Substitutions in a minibinder against a UPF0102 protein

The target is UPF0102 protein GCM10007392_12140 from Saccharospirillum.

Target sequence: MVWRPTKGQAAETLAEQWCVQQGWSPITRNFRVKGGEIDLICLDDNTLVFIEVRQRRSERYGGAGASITAAKQRKLIIAAQQFLQGHREHASRPARFDVITLGRDDDLNWIKSAFTAG

Starting binder sequence: SEEAIQEAFRYLFAAYPKIKGEVERLERRIRASGGGSSADVRRLEALREERRSVVRAIRSLIELL

Computed backbone of the complex, before any changes:
Amino acid sequence: MVWRPTKGQAAETLAEQWCVQQGWSPITRNFRVKGGEIDLICLDDNTLVFIEVRQRRSERYGGAGASITAAKQRKLIIAAQQFLQGHREHASRPARFDVITLGRDDDLNWIKSAFTAG
Amino acid sequence: SEEAIQEAFRYLFAAYPKIKGEVERLERRIRASGGGSSADVRRLEALREERRSVVRAIRSLIELL
């Protein structure tokens, strides 16, 4: 039986492959902690990139698909902090938060440094 | 093979931004001209279909992983 990703896994796999094509090194997917989660973590040279993968369904409203709510930003920041605390080899690296969206008509967008931790 | 799949990813991800750029340029031209000609509209639809096809090809390759 050939394994097939679910819809959410397919979007995250697409984002991972995009990262590989940028020359980045994937570290982990679906990193989860109490209070937050990160879809994909990659290493862009010395910089940790915490990636939120978003996929819009139909007419949900998407002209501003890059925008992440403050609540979601807090959850991403919590998860990133826990990742750094648990991974000494990465703890001193610069870090950023990117968003990859798959929008209407399969319009793929990468938003570098979509928000900052503060 | 995995090597063949990665080569296909490289091709498709390189092609995508070129098609996306063409779509955006034509969208700007149509907007600036107040709606464009019927030929411009047909070309825009063809480019959008090509963009969708590239993303579908990427998604299909993912199913092979």

All structures and outcomes here are computed predictions, and none comes from a binding experiment.

1. Q: In the starting design, the initial reference, binder Arg10 on helix 1 rests against target Gln21. What does Arg10Lys do?
A: It is predicted to be neutral, so the reference stays. Lysine only grazes Gln21, suggesting that this contact matters little.

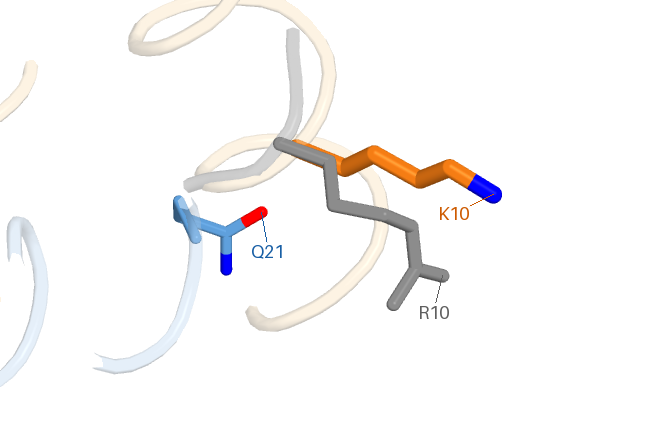
Arg10Lys beside target Gln21, with the old side chain gray, the new one orange and the target blue. Each close-up shows one of several predicted models, with close polar atoms joined by dashes; the discussion ignores those that don't recur across predictions.

2. Q: Binder Val55 on helix 2 touches target Asp106. How does Val55Met fare?
A: The variant is predicted to bind more tightly and becomes the reference. Methionine also reaches target Leu14, probably burying more nonpolar surface, while binder Arg59 settles against Asp106.

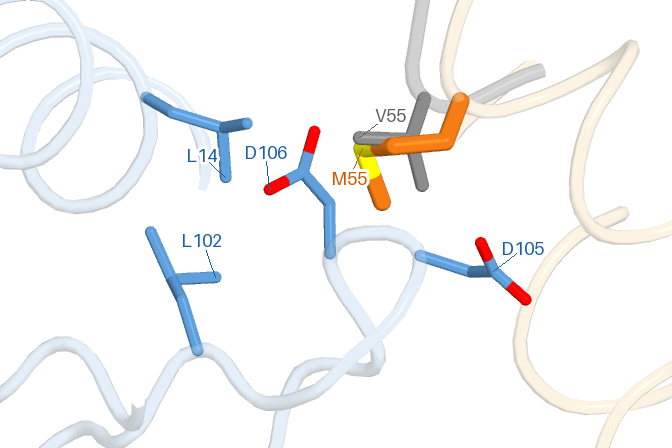
Val55Met with target Leu14, Leu102, Asp105 and Asp106.

3. Q: Binder Phe9 on helix 1 lies against target Gln17 and Gln21. What follows from Phe9Leu?
A: It is predicted to be tolerated, but is not kept. The smaller leucine only brushes the glutamines, and binder Ile62 may compensate by reaching Gln17.

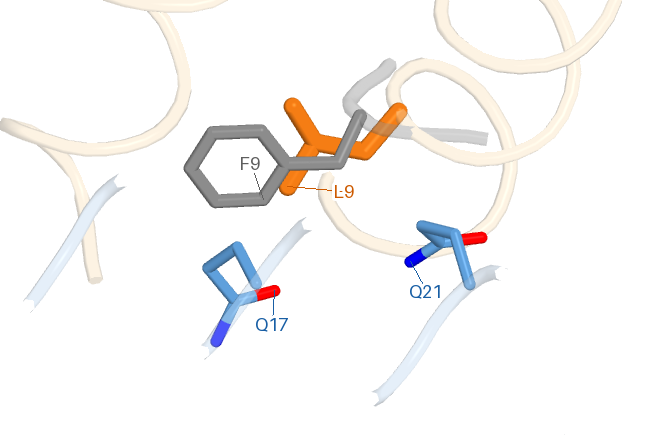
Phe9Leu with target Gln17 and Gln21.

4. Q: What about Phe9Met, replacing the same ring beside those target glutamines?
A: Predicted binding hardly changes, and Phe9 stays. Methionine retains target Gln17, which binder Ile62 now touches in place of Leu65. An aromatic ring appears dispensable here.

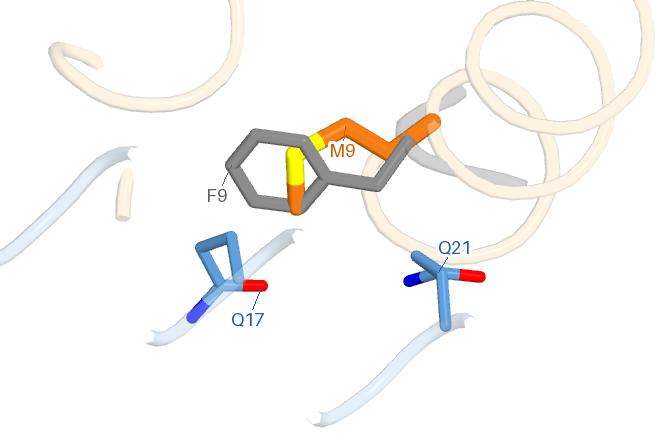
Phe9Met with target Gln17 and Gln21.

5. Q: Binder Glu24 on helix 1 has no lasting target contact. What does the charge reversal Glu24Lys bring?
A: The predicted effect is neutral, and the reference stands. Binder Lys20 gains a hydrogen bond to the target Leu108 backbone, but Lys24 merely skims target Asn109, perhaps too lightly to matter.

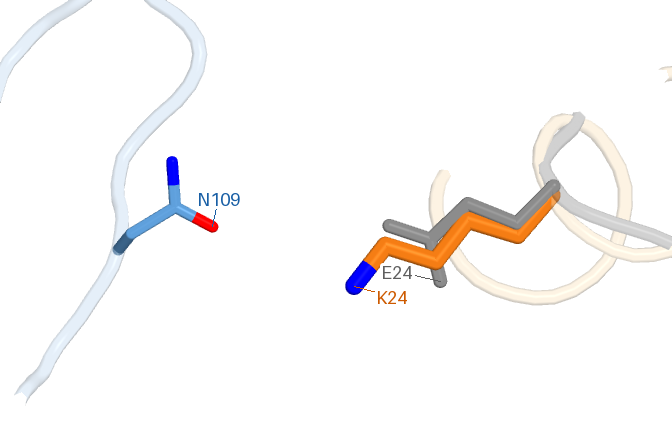
Glu24Lys with target Asn109.

6. Q: On binder helix 1, Arg10 has a backbone hydrogen bond with target Gln21. Binder Tyr16 hydrogen-bonds to target Asp107 and the backbone of Leu108, against which it also rests. Binder Lys20 forms a salt bridge with Asp107 and a hydrogen bond with target Asn109. How does Arg10Lys+Tyr16His+Lys20Asn compare?
A: It is predicted to stabilize the complex and becomes the reference. His16 bonds to the target Asp106 backbone and nestles against Asp107 and Leu108, while Lys10 and Asn20 make only faint contacts. Binder Arg51 gains a bond to the target Asp105 backbone and packing against Asp106 and Asp107, whereas binder Arg52 leaves Asp105 and Arg59 stops packing against Asp106. Shorter side chains may fit this acidic stretch better, but no single substitution can be credited.

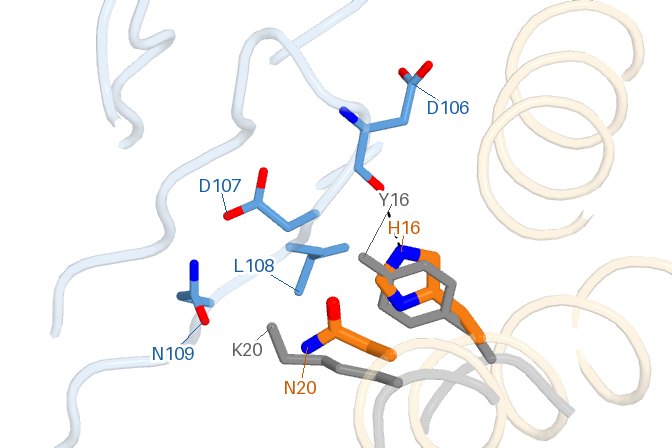
Tyr16His+Lys20Asn with target Asp106, Asp107, Leu108 and Asn109.

7. Q: Binder His16 engages target Asp106 through Leu108, binder Arg52 on helix 2 touches Asp106, and the binder's terminal Leu65 meets target Gln17. What comes of His16Phe+Arg52Lys+Leu65His?
A: It is predicted to be highly damaging and is dropped. No reliable binding arrangement emerges. Phenylalanine cannot make histidine's hydrogen bond, a possible cause, though the other substitutions may contribute.

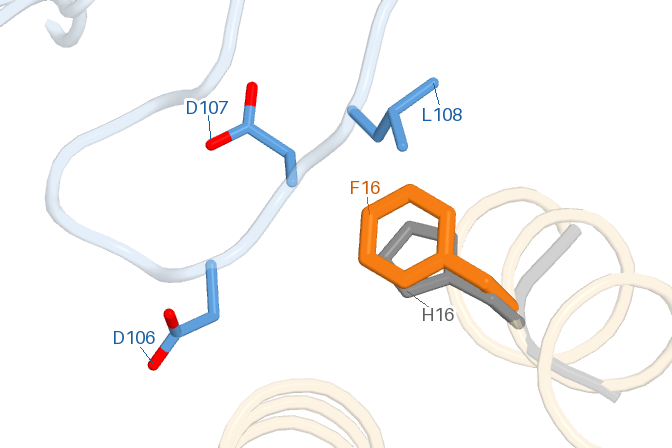
His16Phe, laid onto the reference pose, with target Asp106, Asp107 and Leu108.

8. Q: Binder Phe13 on helix 1 sits among target Leu14, Gln17, Trp18 and Gln21. On binder helix 2, Arg51 engages target Asp105 through Asp107, and Ile58 touches target Leu14. What does Phe13Asn+Arg51His+Ile58Trp do?
A: The variant is predicted to bind far more weakly and is discarded. Its placement is uncertain. Lost aromatic packing, histidine's shorter reach or crowding by tryptophan could each be responsible.

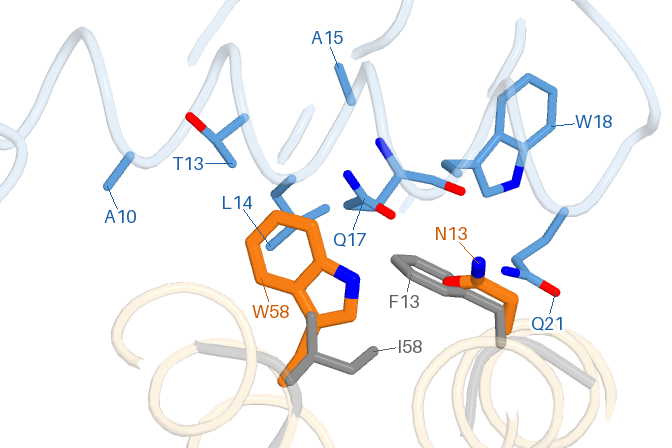
Phe13Asn+Ile58Trp, laid onto the reference pose, with target residues including Leu14, Gln17, Trp18 and Gln21.

9. Q: Binder Pro17 lies within helix 1, without a persistent target contact. How does Pro17Met turn out?
A: It is predicted to be beneficial and is carried forward. Methionine makes no persistent contact either, but binder Asn20 gains a hydrogen bond to the target Leu108 backbone. Removing proline, which interrupts helical hydrogen bonding, may position this neighbor better.

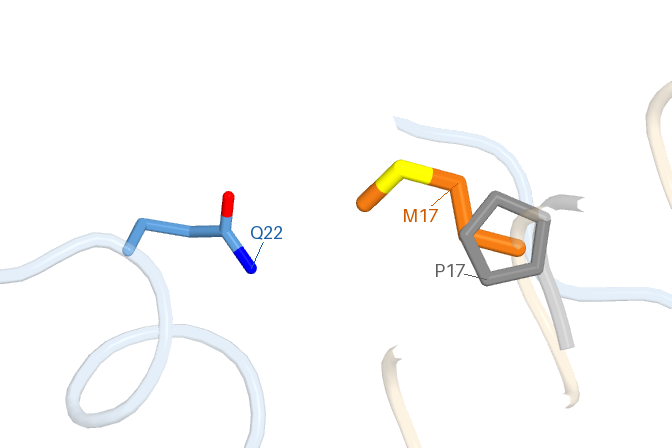
Pro17Met with target Gln22.

10. Q: Binder Ser33 on helix 1 has no target partner. What is the effect of Ser33Asp?
A: Predicted binding is essentially unchanged, so Ser33 remains. The added charge also finds no partner, presumably being too distant.

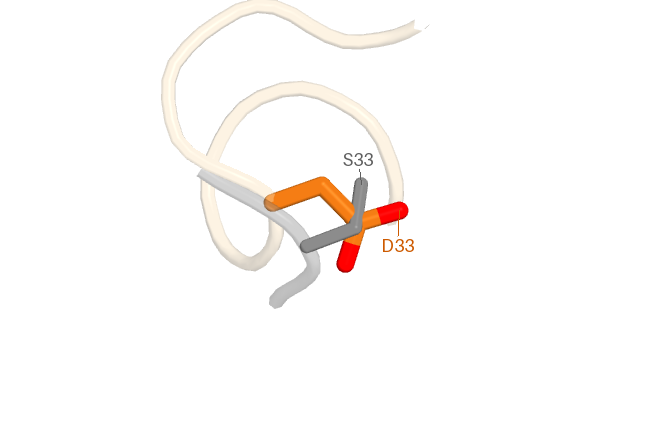
Ser33Asp, with no target residue near enough to draw.

11. Q: On binder helix 1, Glu24 brushes target Asn109, while Glu2 and Arg25 lack regular target contacts. What happens with Glu2Arg+Glu24Lys+Arg25Glu?
A: The combination is predicted to be neutral and is not adopted. Among the new side chains only Lys24 engages, hydrogen-bonding to Asn109. Binder His16 switches its bond from the backbone of target Asp106 to that of Leu108, binder Arg59 reaches target Leu14, and binder Arg51 loses contacts with target Asp105 and Asp106. Gains and losses may cancel.

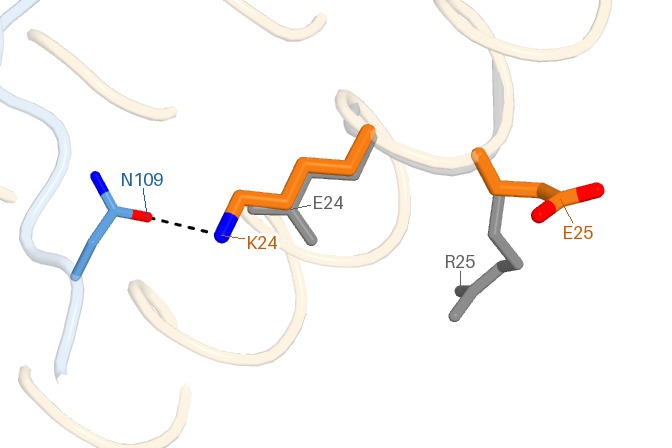
Glu24Lys+Arg25Glu with target Asn109.

12. Q: Binder Arg59 on helix 2 forms a salt bridge with target Asp106. How does Arg59Tyr fare?
A: It is predicted to destabilize the complex greatly, and Arg59 stays. The binder shifts, leaving tyrosine grazing target Gln55 and Leu102, and binder Asn20 loses its bond to target Leu108. An uncharged ring probably suits the acidic partner poorly.

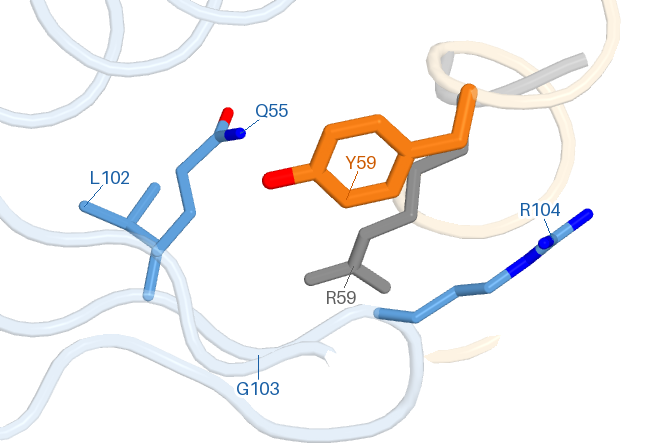
Arg59Tyr, with the old binder laid onto the new pose, near target Gln55, Leu102, Gly103 and Arg104.

13. Q: Binder Ser53 on helix 2 makes no sustained target contact. What does Ser53Ala change?
A: It is predicted to be tolerated, without displacing the reference. Alanine generally favors helices, but adds no target contact here.

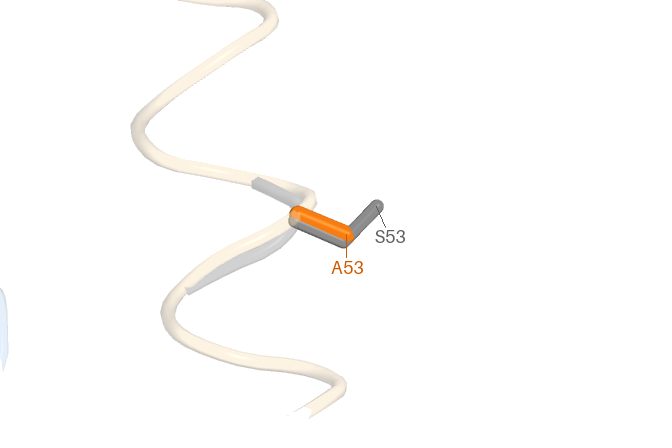
Ser53Ala, with no target residue near enough to draw.

14. Q: Binder Phe9 covers target Gln17 and Gln21, binder Glu24 skims target Asn109, and binder Met55 spans target Leu14 and Asp106. What results from Phe9Thr+Glu24Tyr+Met55His?
A: The set is predicted to be strongly deleterious and is rejected. The binder docks differently: Thr9 grazes target Ile77 and Ile78, Tyr24 grazes target Asn46, and His55 has a backbone hydrogen bond with target Gln85. Lost nonpolar packing may be the cause, but the substitutions cannot be separated.

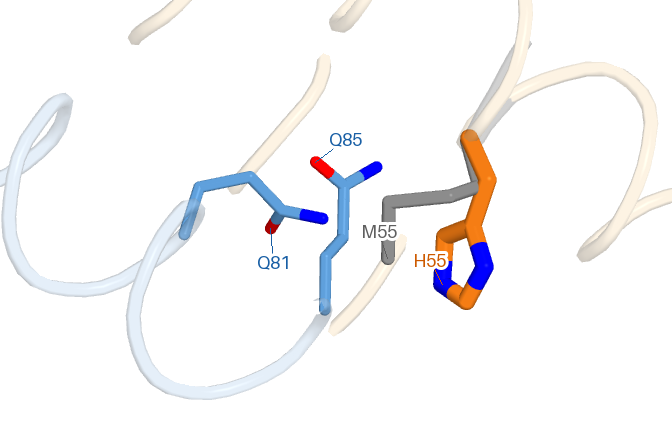
Met55His, with the old binder laid onto the new pose, near target Gln81 and Gln85.

15. Q: Binder Glu24 still lightly touches target Asn109. What does Glu24Lys alone do to this reference?
A: It is predicted to be advantageous and is kept. Lys24 hydrogen-bonds to Asn109, and binder His16 adds a bond to the target Leu108 backbone without the losses seen in variant 11. The substitutions adopted since variant 5 may let lysine approach more closely.

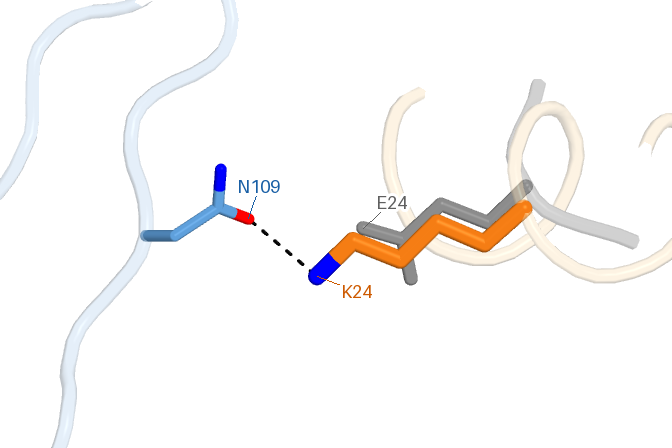
Glu24Lys beside target Asn109.

16. Q: With binder Phe9 lying across target Gln17 and Gln21, how does Phe9Ser compare?
A: The variant is predicted to bind more weakly and is set aside. Serine scarcely reaches Gln21. Binder Ile62 trades target Thr13 for Gln17, and binder Arg52 and Ile58 lose target Asp106 and Leu14, respectively. Since leucine and methionine are tolerated, nonpolar bulk seems to matter here.

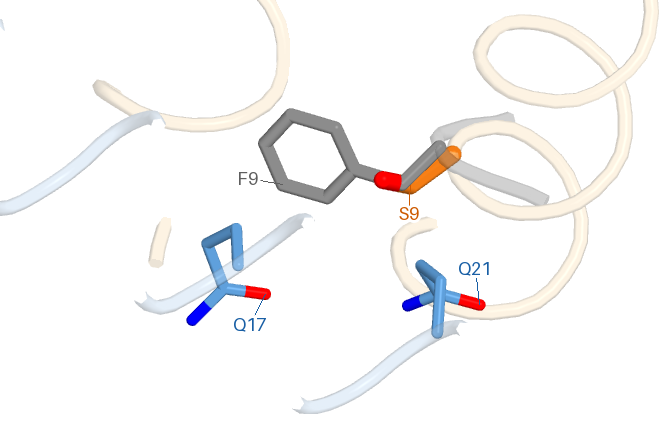
Phe9Ser with target Gln17 and Gln21.

17. Q: Binder Glu2, at the start of helix 1, has no stable target contact. What does Glu2Arg do alone?
A: It is predicted to be neutral, leaving the reference in place. Arginine finds no partner either, hinting that Arg25Glu is what offsets Lys24 in variant 11.

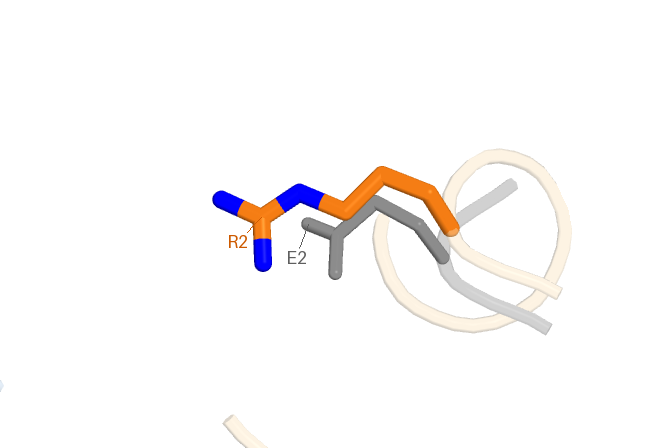
Glu2Arg, with no target residue near enough to draw.

The best design carries Arg10Lys+Tyr16His+Pro17Met+Lys20Asn+Glu24Lys+Val55Met and is predicted to bind far more tightly than the start, with a confidently modelled interface.

Final sequence: SEEAIQEAFKYLFAAHMKINGEVKRLERRIRASGGGSSADVRRLEALREERRSVMRAIRSLIELL

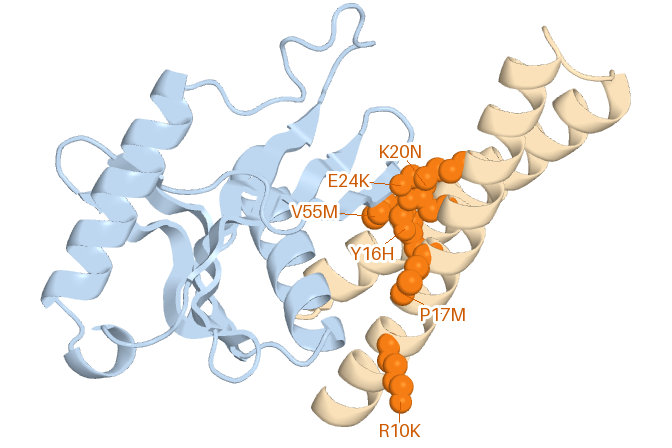
The final complex, with the target pale blue, the binder pale orange and substituted side chains as orange spheres.

Against the target helix from Thr13 to Gln21, the predictions favor sizable nonpolar side chains: binder Phe9, Phe13, Met55, Ile58, Ile62 and Leu65, with Gln6 hydrogen-bonding to the target glutamines. Leucine or methionine also serves at position 9.

Along target Asp105 to Asn109, they favor hydrogen-bond donors and positive charge: binder His16, Asn20 and Lys24, with Arg51, Arg52 and Arg59 beside the aspartates. They disfavor proline at binder position 17, serine at 9 and tyrosine at 59. Binder positions 13, 16, 20, 51, 52, 58 and 65 change only in combinations, and 6 and 62 never vary, so their individual needs are less certain.